Client: The target is an NlpC/P60 domain-containing protein from Actinomycetes: MKIATVTAPVATLWSRPDAPRPGVDAAALGPCSDARSWVAGLDDTGRMYTGVLTQLLHGEQVLIEEVRDGWARVVATEQPAAKLDPRGYPGWLPLDQLSVRETADGGPPVIDPVAALAAARAWRGTPYVWGGLTPYGIDCSGLVHLAYRQLGVTMPRDADDQRAATADVPLGGERPGDLYFFGPGDGTVAHVGFVTAPPHPDGTRHMLHACGDAHLVIEEPLRPHRVATLIGAGRVTR

The starting nanobody, numbered sequentially like the target, is: QVQLQESGGGLVQPGGSLRLSCAASGTIFEDLVLGWYRQAPGKERELVASININDVTYYAESVEGRFTISRDNVKNTLYLQMNSLKPEDTAMYYCRDFLYGSWGQGTQVTVSS

Folding the sequences together gives this model.
């Protein structure tokens, strides 16, 4: 097992080496990947492709478990995914997007949900891309993950692990910077967003989230299906 | 490593104008989500304005209508045009990159008669 660092501008983490779609995903591959062109070449359906697991930025560390035919099976150690692997987010990416060396240390963590919300607001209008973690496209849990990364806080990559990593906040006591979690009632956590205001006296709630239905990062009142599927609120404390 | 360097601060009378600049290097500038923070003495840093790669902007309520954020992808420079300056705008102003989390060293703006 080797430690490597992402050297491409953006490395997309794929579910399998054959997950990239021929004629569609070429801009995401190679040592000089082009996230702008990649997202621009996708329509709304193409941006929801689940063969994309997440994305890694230049300088992120991975563990290489296997190399096969120019591909690396890796674990993205800076994107916790305890449900999948206790070491981080597992998947595949092109070997030529990596170099064997360690990254520089980050700054000390700052646990400040209000500051995380402020950082997340800078992403308004960013397109929704399933598995996205770039200014060209981002998903709901990616917005939370990236906002906290900028404060030195390593949040899990997916919404369900994010729910597990936050302290429960009783509904009615949530405040700006907390997180709302949503799911269909079977224990699944399907969506997450930042609380932007205390609940209005009439019960109306507001959030900032990367919204697949709106195709972008938006600050809005909870839509009816979000009201119906609201599981609870969480607060990052550590 | 993204490097950010602010300039353009100074002393100005109330009602005056300044234009702050932030030069960025170490990455592809047009890929950055960028913004300006300020810190007045004894206060925490606060977000003043931000701009994403599609030129979608955000402004703090205290500066809306008076400040304008913009970017020049040819010069790799972020700007903050500050008009109708007030004494409460006195602060150290910092450039920030919201993708990698880098800060500039800051430039002082002082508004006094």
């Amino acid at each position: 097992m080797k430690i490597a660092t992402v050297t491409a501008p953006v490395a997309t983490l794929w579910s399998r080496p054959d997950a990239p779609r021929p004629g569609v995903d070429a801009a995401a591959l190679g040592p000089c990947s082009d996230a702008r062109s990649w997202v621009a070449g996708l329509d709304d359906t193409g941006r929801m492709y689940t063969g994309v697991l997440t994305q890694l930025l230049h300088g992120e560390q991975v563990l290489i478990e296997e190399v096969r035919d120019g591909w690396a099976r890796v674990v993205a150690t800076e994107q916790p995914a305890a449900k999948l692997d206790p070491r981080g987010y597992p998947g595949w990416l092109p070997l030529d997007q990596l170099s064997v060396r360690e990254t520089a240390d980050g700054g000390p963590p700052v646990i400040d949900p209000v500051a995380a919300l402020a950082a997340a607001r800078a992403w308004r209008g960013t397109p929704y891309v399933w598995g996205g973690l770039t200014p060209y496209g981002i998903d709901c849990s990616g917005l939370v993950h990236l906002a906290y990364r900028q404060l030195g806080v390593t949040m899990p990559r997916d919404a369900d692990d994010q729910r597990a990593a936050t302290a429960d906040v009783p509904l009615g006591g949530e405040r700006p910077g907390d997180l709302y979690f949503f799911g269909p009632g079977d224990g699944t956590v399907a969506h997450v967003g930042f609380v932007t205001a205390p609940p209005h006296p009439d019960g109306t709630r507001h959030m900032l989230h990367a919204c697949g239905d709106a195709h972008l990062v938006i600050e809005e009142p909870l839509r009816p299906h979000r009201v119906a599927t609201l599981i609870g609120a969480g607060r990052v404390t550590r | 490593q993204v490097q950010l360097q602010e300039s353009g601060g100074g002393l100005v009378q109330p009602g005056g104008s300044l234009r702050l600049s932030c030069a960025a290097s170490g990455t592809i500038f047009e890929d950055l989500v960028l913004g300006w923070y300020r810190q007045a003495p004894g206060k925490e840093r606060e977000l003043v304005a931000s701009i994403n790669i599609n030129d979608v902007t955000y402004y703090a309520e205290s500066v809306e209508g008076r400040f304008t954020i913009s970017r020049d992808n040819v010069k790799n420079t972020l700007y903050l045009q500050m008009n109708s300056l007030k004494p409460e705008d006195t602060a150290m102003y910092y450039c920030r990159d919201f993708l990698y989390g880098s800060w500039g060293q800051g430039t002082q703006v002082t508004v006094s008669s």

Consultant: All structures and effects of sequence changes here are computed predictions, not measurements.

Client: Characterise the effect of I53W/F98Y on binding.

Consultant: Unfavourable: predicted binding suffers greatly. In the starting nanobody, Ile53 in CDR2 rests on the target's Pro135 and Tyr136, while Phe98 in CDR3 lies against its helical Ala119, Ala122 and Gln150. The candidate has no reliable pose. Both substitutions add bulk and may crowd these spots, but their effects can't be separated.

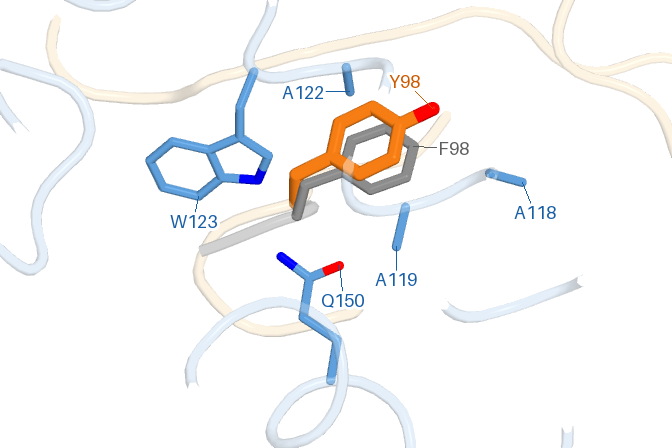
F98Y near target Ala119, Ala122 and Gln150, with the old side chain gray, the new one orange and target residues blue. In every panel, a dashed line is a polar contact in that particular model; the description keeps to bonds found in a majority of the models.

Client: Does V33L/R96E lose or gain affinity relative to the incumbent?

Consultant: It loses a great deal of predicted affinity, and its placement is uncertain. Val33 in CDR1 fits against the target's Ala122, Trp123 and Pro135, where leucine may be too long. Arg96 in CDR3 hydrogen-bonds to the backbone of target Gln150, and glutamate cannot act as that donor.

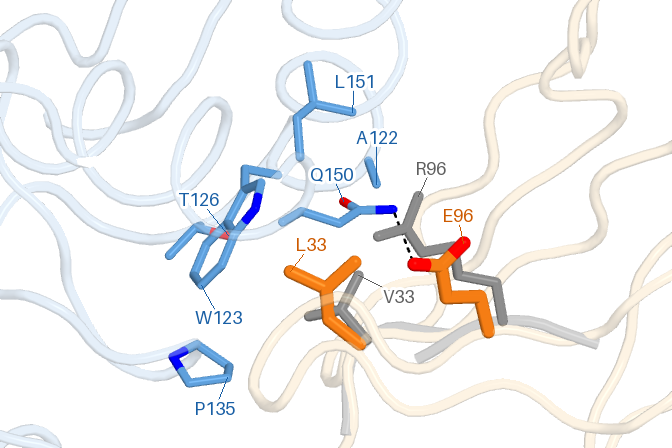
V33L/R96E near target Ala122, Trp123, Pro135 and Gln150.

Client: Judge I53L/F98V: does binding drop?

Consultant: Yes, it is predicted to drop sharply, with no dependable pose. Both side chains stay hydrophobic, so shape probably matters. Leucine branches differently from Ile53 over the target's Pro135 and Tyr136, and valine may be too short to cover the helical surface under Phe98.

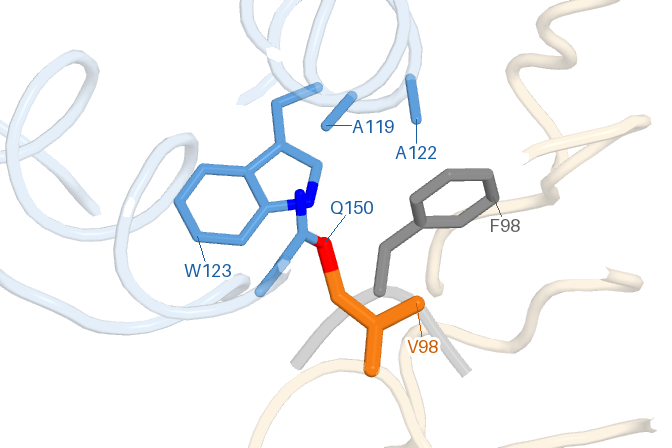
F98V near target Ala119, Ala122, Trp123 and Gln150.

Client: Is L99F/G101R a weaker or stronger partner?

Consultant: Much weaker, the prediction suggests, and it finds no settled position. In CDR3, Leu99 nestles among the target's Leu57, Trp123 and Pro135, while Gly101 only grazes target Gln150. A rigid ring could overfill the hydrophobic site, or arginine could disturb a loop that relies on glycine's flexibility.

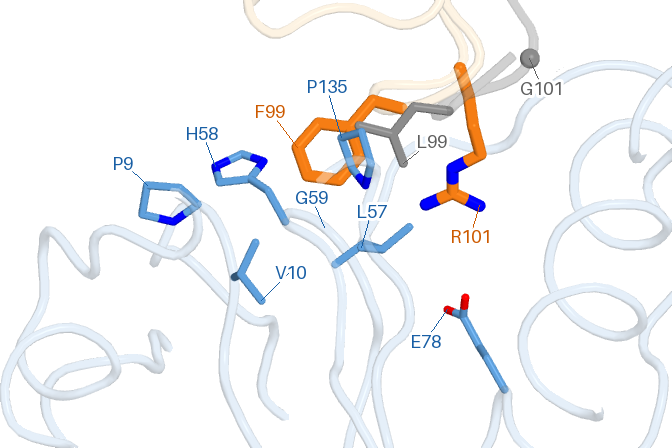
L99F/G101R near target Leu57, His58 and Pro135.

Client: Does I53Y/V56E make a better or a worse binder?

Consultant: A far worse one, as modelled. Tyrosine puts a large ring where Ile53 meets the target's Pro135 and Tyr136. Val56, also in CDR2, just brushes target Arg124, so glutamate might seem a good match. Without a credible pose, though, there is no evidence that the charges pair.

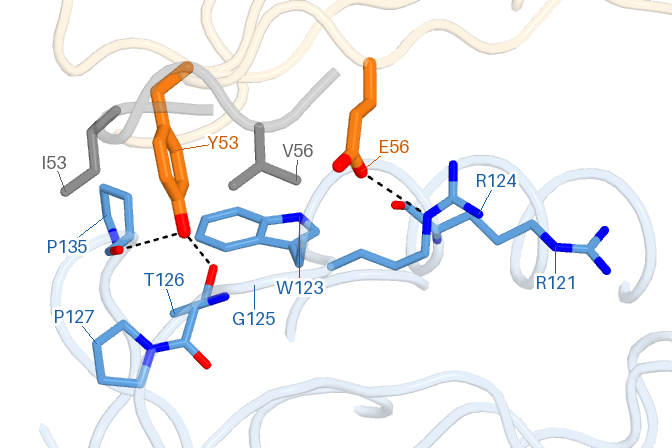
I53Y/V56E near target Arg124, Gly125 and Pro135.

Client: Would Y58F/L99M be a gain or a loss?

Consultant: Neither: predicted binding is about the same, and the incumbent stays. Tyr58 in CDR2 lies against the target's Arg121 and Arg124, whereas phenylalanine keeps only Arg124. Met99 preserves the leucine's contacts with target Leu57, Trp123 and Pro135, probably because a flexible hydrophobic chain can adapt to that site.

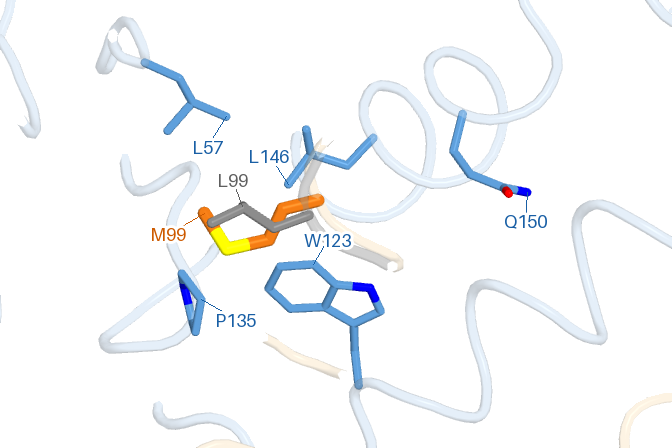
L99M near target Leu57, Trp123 and Pro135.

Client: Characterise the effect of V33M/N52W.

Consultant: Strongly unfavourable in the prediction, with no trustworthy pose. Methionine lengthens the compact Val33 beside the target's Ala122, Trp123 and Pro135. Asn52 in CDR2 hydrogen-bonds to the backbone of target Arg124, a geometry that bulky tryptophan is unlikely to reproduce. Either could be responsible.

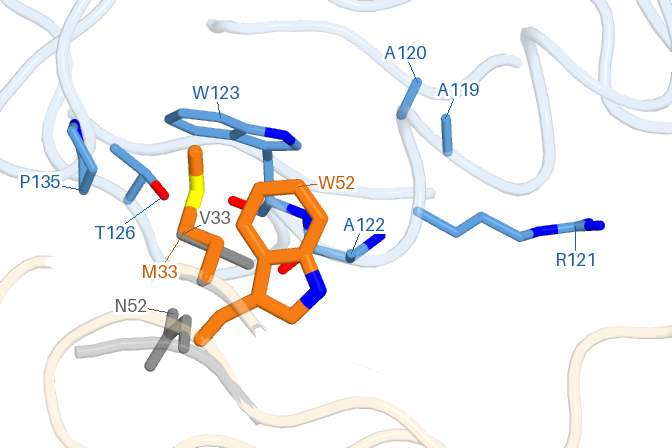
V33M/N52W laid onto the incumbent's pose, near target Ala122, Trp123 and Pro135.

Client: Does Y58E/R96F lose or gain affinity?

Consultant: It gains predicted affinity and becomes the incumbent. Glu58 gives up the tyrosine's contact with target Arg121, but stays against Arg124 and forms a salt bridge with it. Phe96 rests on target Gln150 in place of the arginine's hydrogen bond. Nearby, the binder's Gly101 gains a backbone hydrogen bond to Gln150, and Phe98 shifts its packing from Gln150 to target Trp123. Both the charge pair and the CDR3 adjustment could contribute.

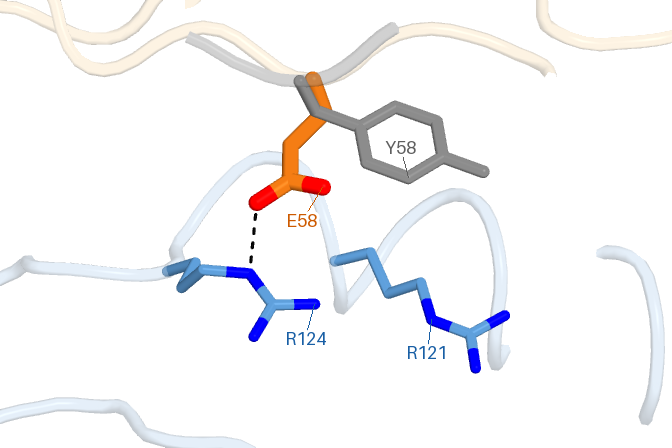
Y58E near target Arg121 and Arg124.

Client: Judge D97E/F98L: does binding drop?

Consultant: Yes, steeply in the prediction, and no convincing pose remains. Asp97 in CDR3 hardly reaches target Gln150, though lengthening it might alter the loop. Leucine removes the ring that now covers the target's Ala119, Ala122 and Trp123. The pair doesn't establish that either substitution is harmful alone.

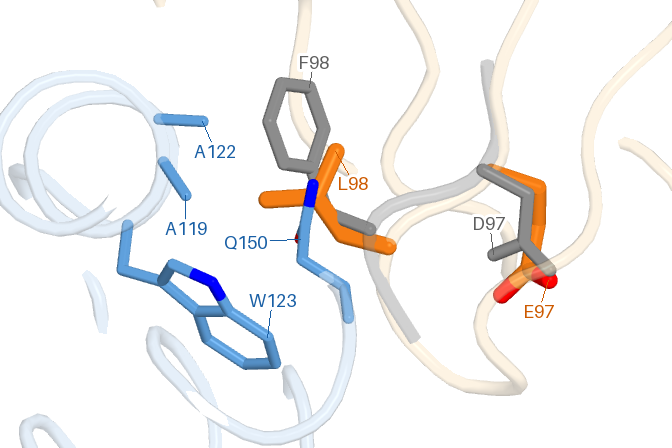
D97E/F98L near target Ala119, Ala122, Trp123 and Gln150.

Client: Is F98H/Y100H a weaker or stronger partner?

Consultant: Far weaker, it appears from the prediction, with its placement unresolved. Phe98 covers the target's two helical alanines and Trp123, and Tyr100 in CDR3 leans on target Leu57. Histidine is smaller and more polar, which plausibly suits these nonpolar surfaces poorly.

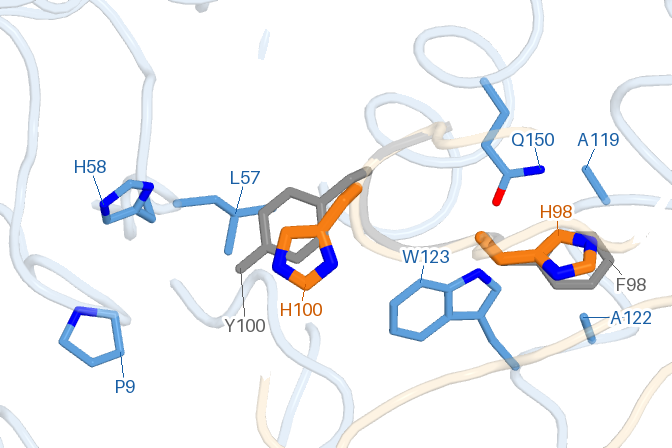
F98H/Y100H near target Leu57, Ala119, Ala122 and Trp123.

Client: Does I53V/F96R make a better or a worse binder?

Consultant: A better predicted binder, and the new incumbent, retaining Glu58. Val53 keeps the isoleucine's contacts with target Pro135 and Tyr136, so a smaller beta-branched side chain seems sufficient. Arg96 trades packing on target Gln150 for the original hydrogen bond to its backbone. The binder's Gly101 loses its bond to Gln150, while Glu30 in CDR1 gains a backbone hydrogen bond to Tyr136. Neither substitution can take sole credit.

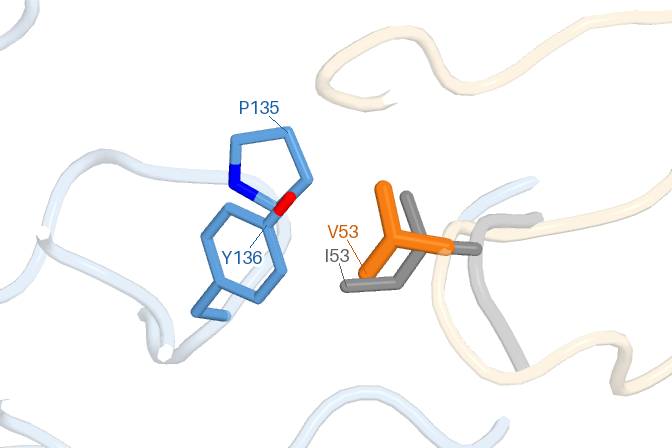
I53V near target Pro135 and Tyr136.

Client: Would E30D/Y100H be a gain or a loss?

Consultant: A predicted loss. Asp30 keeps the glutamate's backbone hydrogen bond to target Tyr136, which needs no particular side chain. His100, however, has no persistent contact with the target, where tyrosine rested on Leu57. That lost packing is the likelier cause, although the shorter acid may contribute.

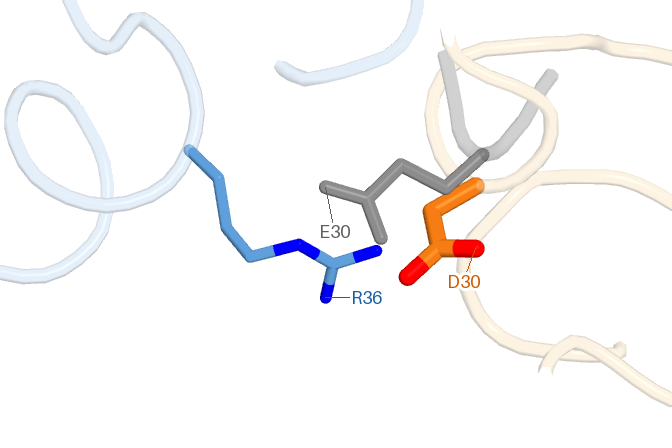
E30D near target Arg36.

Client: Characterise the effect of F98T/L99N.

Consultant: Unfavourable: computed binding suffers badly, and no firm pose emerges. In the incumbent, Phe98 covers the target's Ala119, Ala122 and Gln150, and Leu99 meets its Leu57, Trp123 and Pro135. Two small polar replacements probably strip away the hydrophobic centre of the interface.

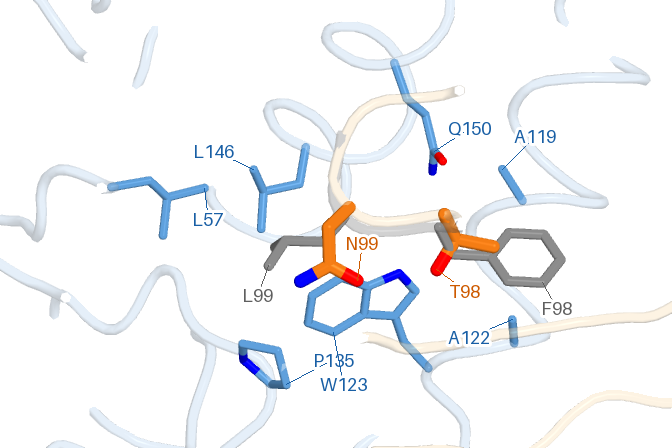
F98T/L99N laid onto the incumbent's pose, near target Leu57, Ala122, Trp123 and Gln150.

Client: Does E58Y/F98L lose or gain affinity?

Consultant: It gains, by prediction, and takes over as incumbent. Tyr58 gives up the salt bridge but again lies against both Arg121 and Arg124 of the target. Leu98 matches the phenylalanine's packing on target Ala119, Ala122 and Gln150, and keeps its backbone hydrogen bonds to Trp123 and Gln150. A ring is therefore not required, and the earlier D97E/F98L result may reflect Glu97 or the different residues at binder positions 53, 58 and 96. The contacts don't show which substitution drives this gain.

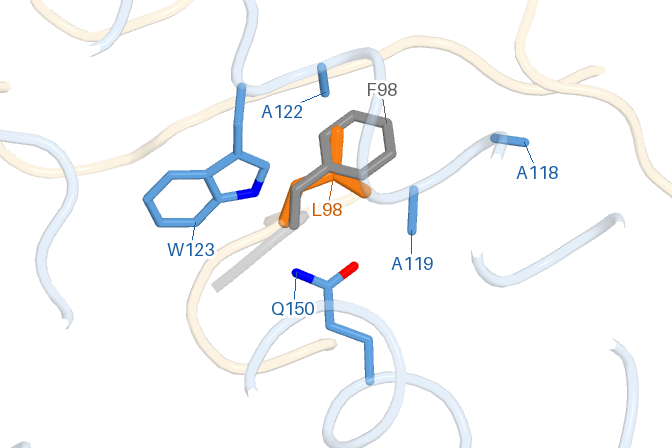
F98L near target Ala119, Ala122, Trp123 and Gln150.

Client: Judge R96W/L98Q: does binding drop?

Consultant: Yes, it is expected to fall a long way, with no reliable placement. Tryptophan displaces the arginine that bonds to the backbone of target Gln150, although Phe96 was tolerated earlier without that bond. Glutamine puts a polar amide where Leu98 meets the target's Ala119 and Ala122. Either excess bulk or misplaced polarity could explain the result.

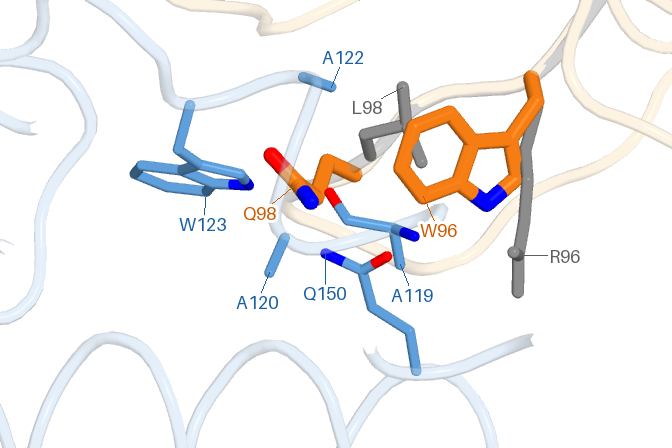
R96W/L98Q laid onto the incumbent's pose, near target Ala119, Ala122 and Gln150.

Client: Is D31T/Y58F a weaker or stronger partner?

Consultant: Much weaker, as computed, and its pose is uncertain. Asp31 in CDR1 both touches and hydrogen-bonds to target Tyr136, which shorter, uncharged threonine may not manage. Phenylalanine removes the hydroxyl of Tyr58 beside the target's Arg121 and Arg124. Since Y58F was tolerated alongside L99M, suspicion falls on D31T, though the background differs.

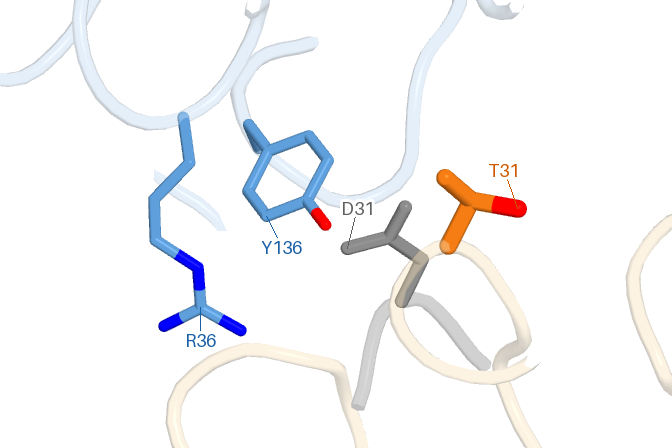
D31T near target Arg36 and Tyr136.

Client: Which design is best overall?

Consultant: The incumbent from E58Y/F98L. Positions 58 and 96 have returned to their original residues, leaving only I53V/F98L, yet it is predicted to bind far better than the start, with a confidently modelled interface. The contacts are largely similar and don't fully explain that margin.

Its sequence is: QVQLQESGGGLVQPGGSLRLSCAASGTIFEDLVLGWYRQAPGKERELVASINVNDVTYYAESVEGRFTISRDNVKNTLYLQMNSLKPEDTAMYYCRDLLYGSWGQGTQVTVSS

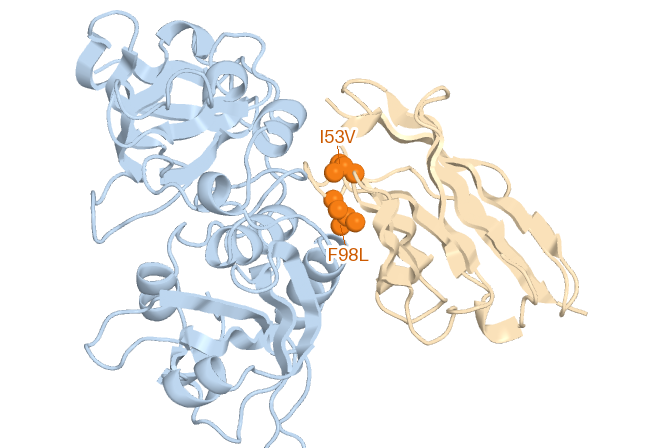
The whole final complex, with the target pale blue, the binder pale orange and the I53V/F98L side chains as orange spheres.

Client: What does this target want from a binder?

Consultant: The predictions favour closely fitting hydrophobic side chains at the centre. That means Leu98 on the target's Ala119, Ala122 and Gln150, with phenylalanine also workable, and leucine or methionine at binder position 99 against target Leu57, Trp123 and Pro135. Compact Val33 and Val53 flank the target's Pro135, while Tyr100 covers its Leu57.

Around that centre, they favour hydrogen bonds from the binder's Asp31 to target Tyr136, and from Asn52 and Arg96 to the backbones of target Arg124 and Gln150. Positions 58 and 96 allow some choice: glutamate and phenylalanine are accommodated there, though the best design has tyrosine and arginine.

They argue against enlarging binder positions 33, 52 and 53, putting polar side chains at 98 or 99, and using histidine at 100. Every candidate pairs two substitutions, so each single-position preference remains an inference.